# Editing a nanobody against a bacterial plasmid maintenance system killer

The nanobody covered a patch of its target, a bacterial plasmid maintenance system killer protein, made up of the N-terminal loop, the start of a helix, and several strand residues with their flanking loops. This surface mixed nonpolar side chains with charged ones and stretches of accessible backbone.

Target sequence: MIRDFADREAERIWSGRKSRKLPPDMQSVALRKLRLLNQARALSDLRIPPGNRLEAPKGDRSGQFSIRINDQWRICFVWTEGGPAHVEIVDYHG

Starting nanobody: QVQLQESGGGLVQAGGSLRLSCTTSGFTISLNILSWFRQAPGEEREFVGEIIGLNGRTRYADSVKGRFTISRDNAKNTFYLQMNSLKTEDTAVYYCARLTGGGFMYDPEGYDPWGQGTQVTVSS

The predicted pose of the binder on its target:
Amino acid sequence: MIRDFADREAERIWSGRKSRKLPPDMQSVALRKLRLLNQARALSDLRIPPGNRLEAPKGDRSGQFSIRINDQWRICFVWTEGGPAHVEIVDYHG
Amino acid sequence: QVQLQESGGGLVQAGGSLRLSCTTSGFTISLNILSWFRQAPGEEREFVGEIIGLNGRTRYADSVKGRFTISRDNAKNTFYLQMNSLKTEDTAVYYCARLTGGGFMYDPEGYDPWGQGTQVTVSS
């Protein structure tokens, strides 16, 4: 289960509210991806569906993992034995 | 059986240094996020810093950046807070804790268990 949020907008979307700071057209996908993240029992569960494009970022976010919302946005998190922690929605341009 | 215990607190002059230890049992450091918090009298517990057990990366509260350093020794089930350039406003009971979750990051309600705390007193 999701342990905590590093991002108020991700927390807002998780609680069922709309964000004024994020594009409207990605928020329903973001919520679906957060639900997948919450259900994950192991990191490898997030490889399905393949469109998640689970990856370990380099540089400043080394030590985190991410799954894809769309070409621009990803969800970043730290994996713990209790589930994903420090969950945030990040602009990735990719 | 999950336990954390702080040690190393004491009285120190401003500008001095002190190293706190947190000995853990009942869980694996490398699979957890571990944090230091502190509480001054009449205040709420405040986040000091964290270490991500998987890769050893750290984050710190702005008030301690550049002065405090967190490290770990997985073989000893211990992680540390090195406090340098101490100021009187660093006086507090220092706690170590494990992230378990709930709400926004660094909210003390998201942590369990907590150590019993160790007093740090910085005199002018």

Residues are numbered sequentially along each chain, without an antibody numbering scheme. Every structure and outcome here was computed, and none was measured at the bench. Each mutant was made from the working design, meaning the best design up to that point, and compared with it.

## 1. L31G

L31G removed a CDR1 side chain that rested against target E81, at a position whose backbone also hydrogen-bonded to that of E81. With this edit adopted, the target was predicted to be held more tightly, and the mutant became the working design. G31 kept the backbone bond but lost the packing, as did binder N32 against E81 and binder L54 against target F65. These losses do not explain the gain; glycine may have let the loop bend more comfortably.

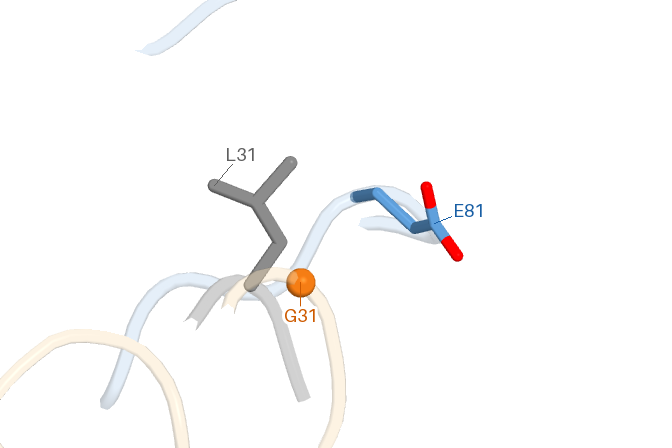
L31G beside target E81, with the old side chain gray, the new residue orange and the target blue. Each close-up shows one of several predicted models, with close polar atoms joined by dashes; the discussion ignores those that don't recur across predictions.

## 2. N32R

N32R replaced a CDR1 asparagine that hydrogen-bonded to target E81. Versus the working design, the mutant was predicted to bind far worse, and it was dropped. It could not be placed reliably on the target. Although arginine complements glutamate in charge, it was perhaps too long for this spot.

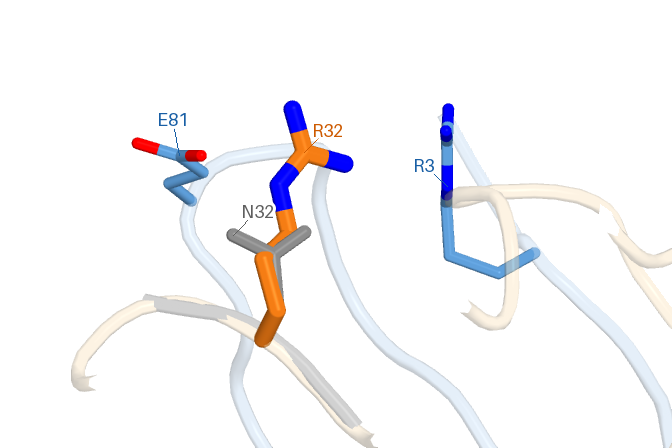
N32R laid onto the earlier design's pose, with target R3 and E81.

## 3. G31A and I33W

In CDR1, G31A added a methyl group where the backbone bonded to target E81, and I33W enlarged a residue lying against target T80 and H86. The mutant's computed affinity seemed far lower than the working design's, so neither edit was kept. No dependable binding arrangement emerged. Tryptophan may have crowded the interface, but the two effects could not be separated.

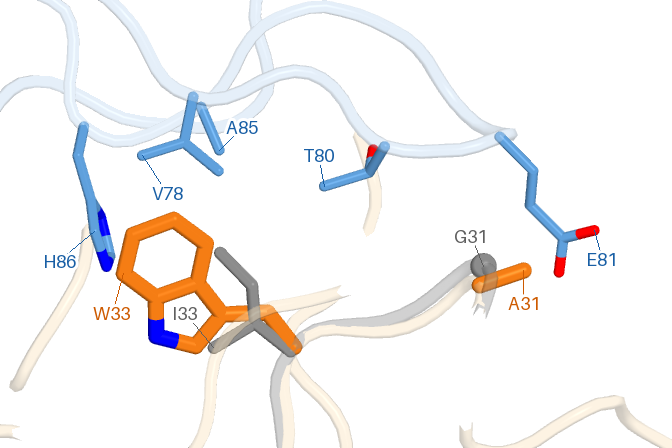
I33W and G31A laid onto the earlier design's pose, with target V78, T80, E81, A85 and H86.

## 4. F104T

F104T removed a CDR3 ring that lay across target F5, A6, D7 and R8. Were it adopted, the target would be expected to be held more weakly, so F104 stayed. Threonine only grazed target D4, F5 and E11, although binder N55 gained contact with target G63. The small side chain probably could not cover the junction of loop and helix.

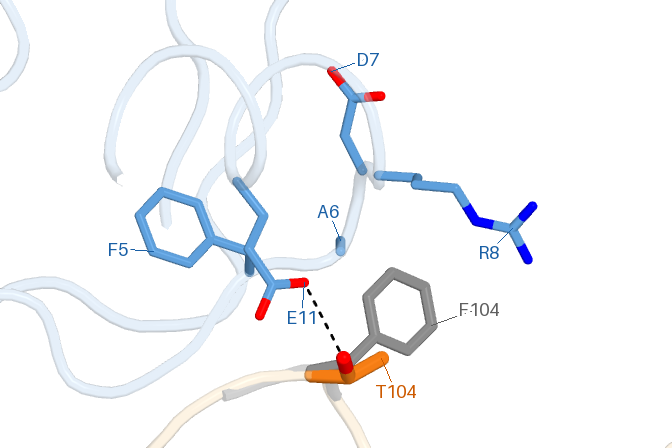
F104T with target F5, A6, D7, R8 and E11.

## 5. T100V

T100V exchanged a hydroxyl for a methyl at a CDR3 position whose backbone hydrogen-bonded to target R3. Versus the working design, it was predicted to bind about equally well, and T100 remained. Valine kept the bond, and binder L54 regained contact with target F65. The hydroxyl apparently mattered little to a contact made through the main chain.

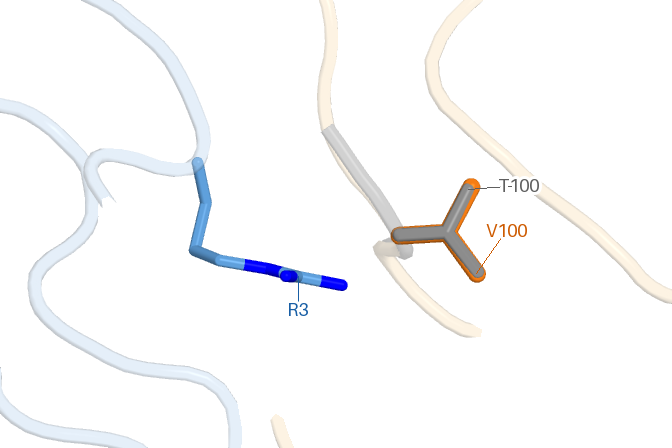
T100V with target R3.

## 6. R57K and D107R

R57K altered a CDR2 residue that leaned on target S62 and bonded to its backbone, while D107R reversed a CDR3 charge with no consistent target contact. Modelled affinity appeared higher than the working design's, and both edits were carried forward.

K57 touched and hydrogen-bonded to S62. The backbone of binder F104 gained a bond to target E11, and binder Y106 met target H86. R107 sat near target R8, a normally unfavorable pairing of like charges. CDR3 may have settled more closely, but neither edit could be credited alone.

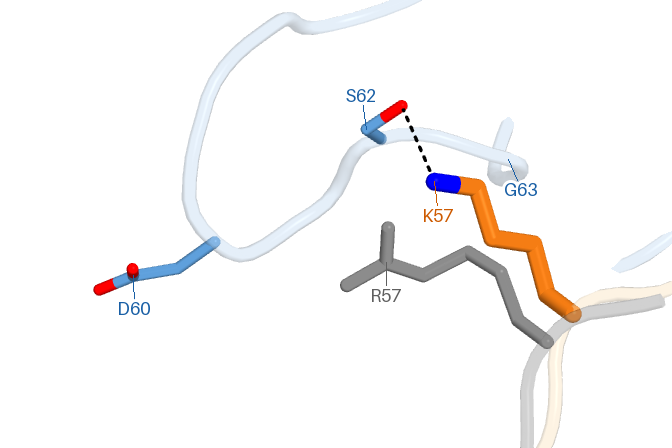
R57K with target D60, S62 and G63.

## 7. T28I and L99P

T28I changed a CDR1 residue that only brushed target E81, and L99P changed a CDR3 residue resting on target D4. Adopting the pair was predicted to weaken the hold on the target greatly, and both were discarded. The mutant's placement was uncertain. Proline restricts the backbone and may have distorted CDR3, though a contribution from T28I could not be excluded.

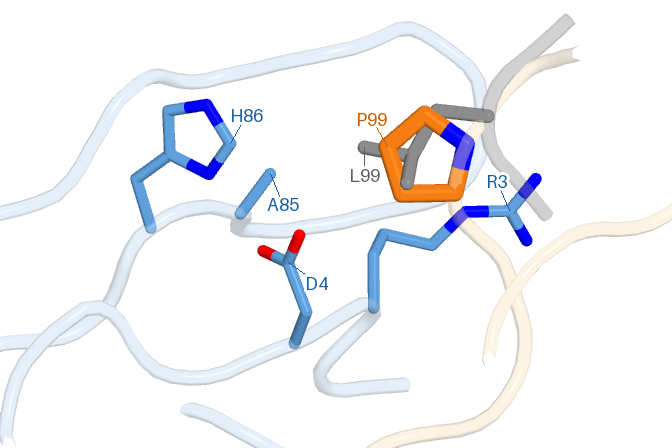
L99P with target R3, D4, A85 and H86.

## 8. L54I

L54I moved the branch point of a CDR2 side chain that by now lay against target W79. Compared with the working design, it was predicted to bind worse, so leucine stayed. Isoleucine made only glancing contact with W79. Branching closer to the backbone probably gave a poorer fit despite the same size and chemistry.

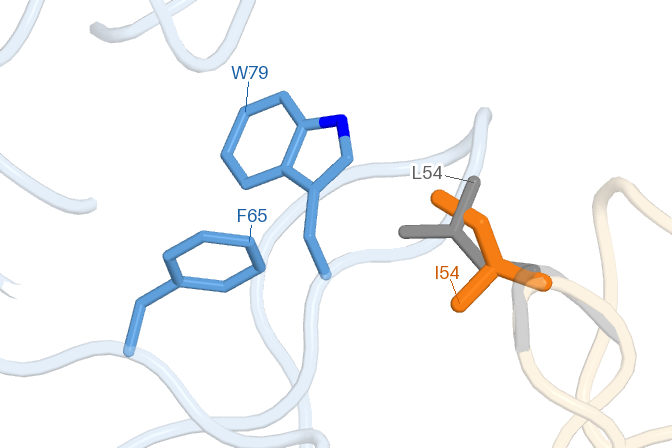
L54I with target F65 and W79.

## 9. G103Y

G103Y put a ring on a CDR3 residue whose backbone hydrogen-bonded to that of target F5. Predicted affinity seemed lower than the working design's, and glycine was retained. Tyrosine lost that bond and merely skimmed target R3, D4, F5 and E11. Binder F104 lost its bond to E11, binder Y106 left target H86, and binder R107 moved away from target R8. The added bulk likely kept CDR3 from lying close.

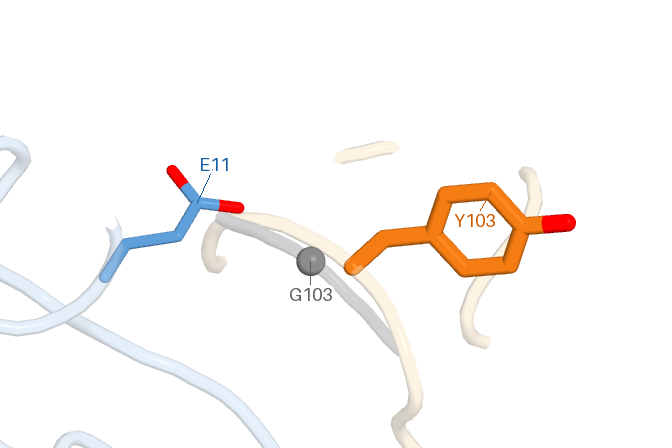
G103Y with target E11.

## 10. M105W

M105W enlarged a CDR3 residue that nestled among target F5, A6 and H86 and shared a backbone hydrogen bond with F5. Had it been adopted, the predicted hold on the target would have been far weaker, so M105 stayed. The modelling found no trustworthy complex. A rigid indole presumably could not fit where flexible methionine had.

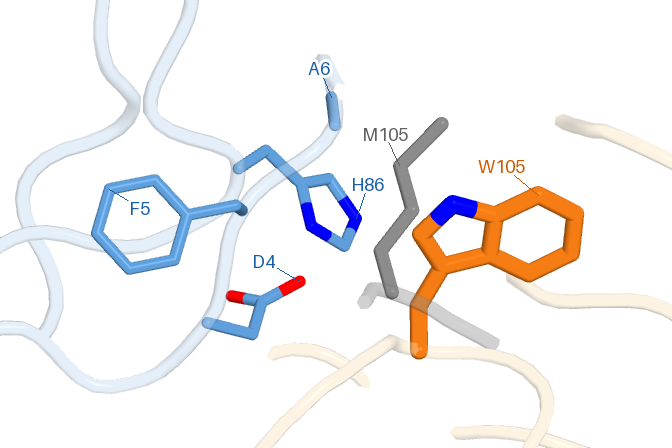
M105W with target D4, F5, A6 and H86.

## 11. I52R

I52R brought a charge to a CDR2 position that touched target V78. Versus the working design, the mutant was expected to bind about as well, and it was not kept. Arginine still lay against V78, while binder K57 lost its hydrogen bond to target S62. The hydrocarbon stem of arginine probably stood in for isoleucine.

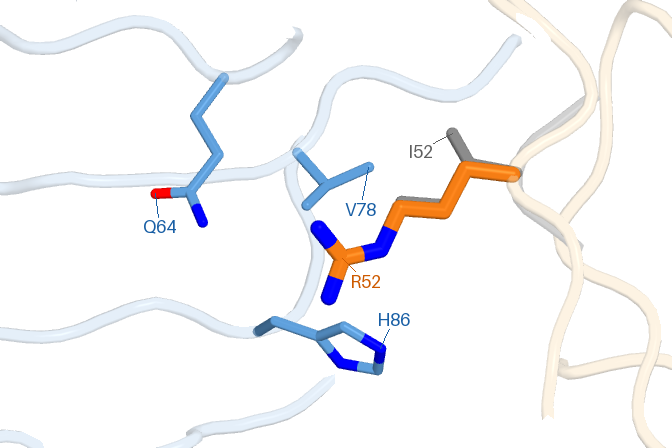
I52R with target Q64, V78 and H86.

## 12. N32R

N32R was tried again, now in a design where N32 only lightly touched target E81. Its computed affinity appeared far below the working design's, and asparagine stayed. Once more, no reliable pose was found. Since there was little contact to lose, arginine's bulk or an effect on the shape of CDR1 seemed the likelier cause.

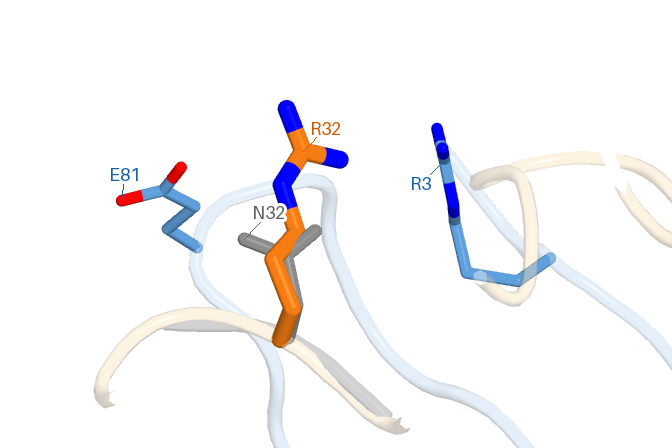
N32R overlaid on the earlier design's pose, with target R3 and E81.

## 13. K57Q

K57Q neutralized the CDR2 lysine that touched and hydrogen-bonded to target S62. With glutamine in place, the target was predicted to be held about as tightly, and K57 remained. Q57 bonded to the backbone of S62, suggesting that a polar group could serve here without a positive charge.

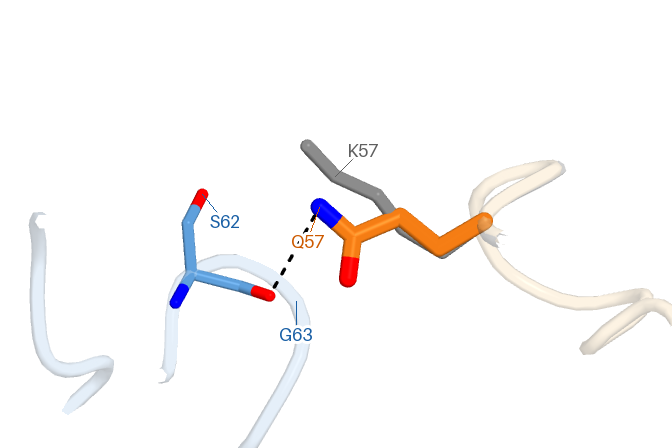
K57Q with target S62 and G63.

## 14. G31L

G31L restored the original leucine where glycine made a backbone hydrogen bond with target E81. Against the working design, it was predicted to bind worse, so G31 stayed. Leucine kept the bond and again rested on E81, but binder L54 lost its packing with target W79 and binder K57 its bond to target S62. As mutant 1 also suggested, the extra local contact may have come at a cost to the overall fit.

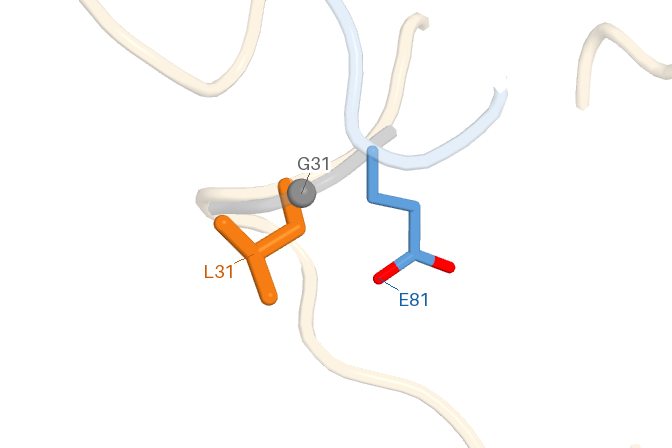
G31L with target E81.

## 15. E50L

E50L replaced a CDR2 glutamate that both pressed against and hydrogen-bonded to target H86. Modelled affinity seemed far lower than the working design's, and the edit was rejected. The binding geometry could not be determined with confidence. Leucine's side chain cannot hydrogen-bond, so the histidine probably lost an important polar partner.

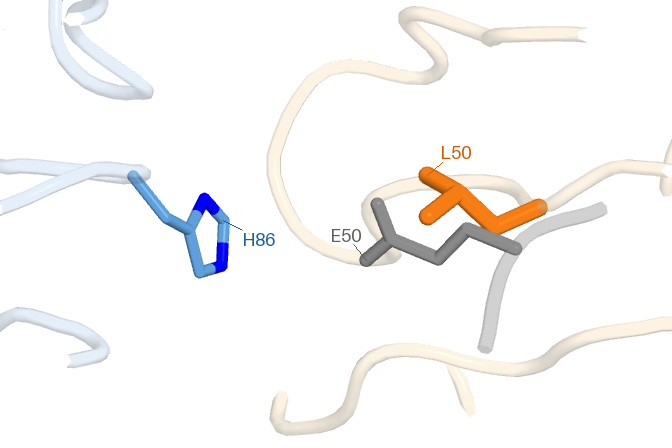
E50L with target H86.

## 16. I52A

I52A shortened the CDR2 side chain lying against target V78. Were it adopted, a weaker hold on the target would be expected, so it was set aside. Alanine scarcely reached V78. Binder R59 gained contact with target H86, but this apparently did not make up for the lost nonpolar packing.

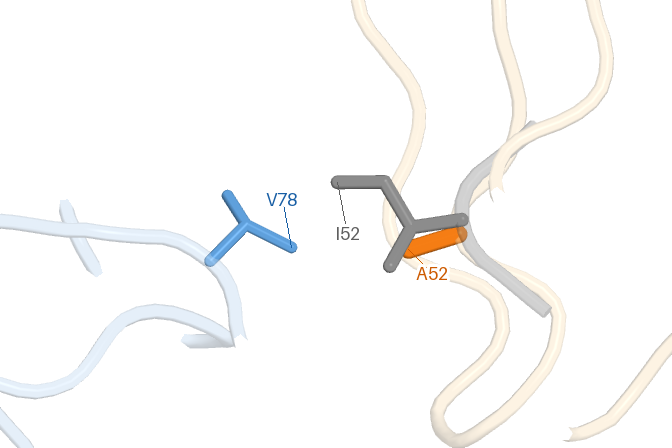
I52A with target V78.

## 17. I52W

I52W placed a large aromatic group at that same contact with target V78. Versus the working design, it was predicted to bind better, and it was carried forward. Tryptophan spanned target G63, Q64, V78 and H86, and binder R59 gained a hydrogen bond to the backbone of target D60. Together with the alanine and arginine results, this suggested a space that needed reach and was best filled by a broad ring.

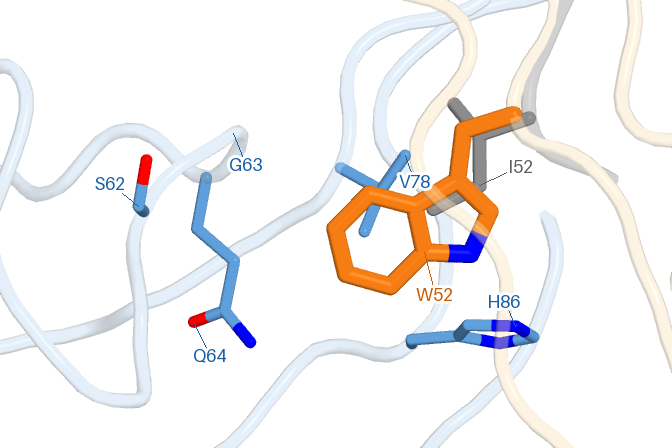
I52W with target S62, G63, Q64, V78 and H86.

## 18. K57R and F104Y

K57R restored arginine where lysine rested on target S62, and F104Y added a hydroxyl to the ring covering target A6, D7 and R8. Predicted affinity seemed about the same as the working design's, and neither edit was kept. R57 touched S62 and bonded to its backbone and side chain. Y104 preserved the ring's contacts, and its backbone bonded to target E11. The added bonds brought no evident gain, perhaps because they only replaced bonds to water.

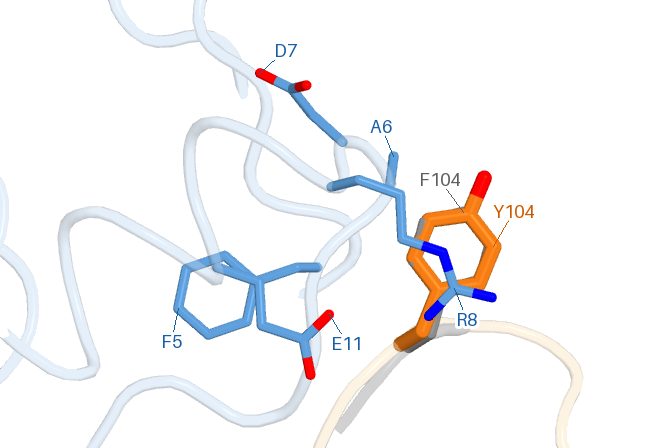
F104Y with target F5, A6, D7, R8 and E11.

## 19. K57N

K57N put a short, neutral amide in place of the lysine lying against target S62. With this edit, the target was predicted to be held about equally tightly, and K57 stayed. Asparagine bonded to the S62 backbone, while binder W52 lost contact with target H86. Position 57 again appeared tolerant of different polar side chains.

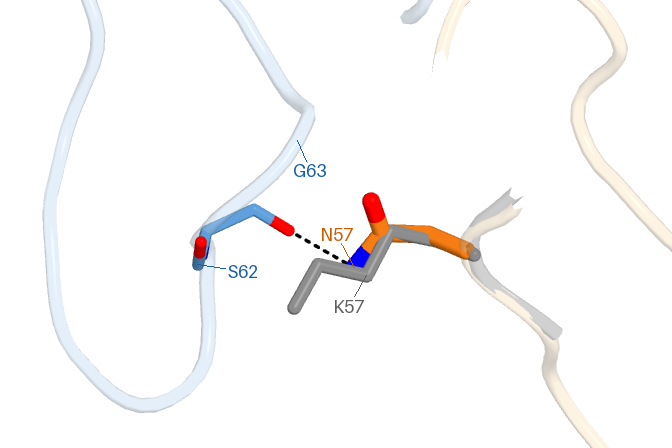
K57N with target S62 and G63.

## What the predictions favor for this target

The best design was mutant 17, carrying L31G, I52W, R57K and D107R. It was predicted to bind far better than the starting nanobody, with a confidently modelled interface.

Final nanobody: QVQLQESGGGLVQAGGSLRLSCTTSGFTISGNILSWFRQAPGEEREFVGEIWGLNGKTRYADSVKGRFTISRDNAKNTFYLQMNSLKTEDTAVYYCARLTGGGFMYRPEGYDPWGQGTQVTVSS

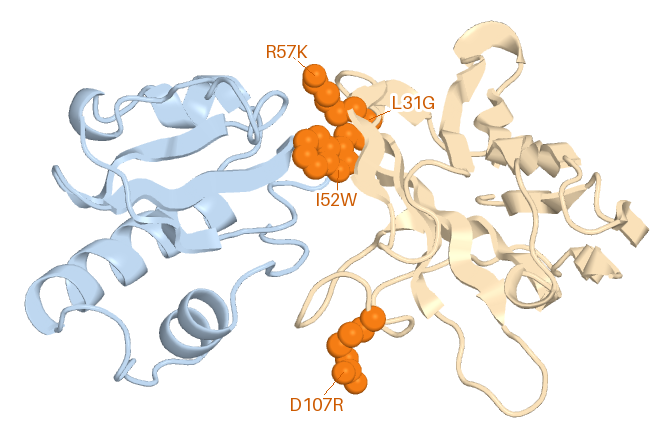
The whole final complex, with the target pale blue, the binder pale orange and the side chains that differ from the start as orange spheres.

Along the target's N-terminal loop, the predictions favored a CDR3 lying close enough to pair backbones, with binder G102 bonding to target R3 and binder G103 and M105 to target F5. That arrangement was best served by glycine at 103, an aromatic ring at 104 and flexible methionine at 105. Binder position 100 accepted threonine or valine.

Around target V78 and H86, they favored nonpolar packing alongside a polar partner for the histidine. Binder I33 and a broad tryptophan at 52 supplied packing, and E50 supplied the hydrogen bond. Leucine was preferred to isoleucine at binder position 54, while position 57, facing target S62, accepted several polar residues. Beside target E81, the binder fared best with glycine at 31 and asparagine at 32.

The predictions argued against adding bulk at binder positions 31, 32, 103 and 105, shrinking 52 or 104, or making 50 nonpolar. Tryptophan at 33 and proline at 99 were also suspect, although each was tried only alongside another edit.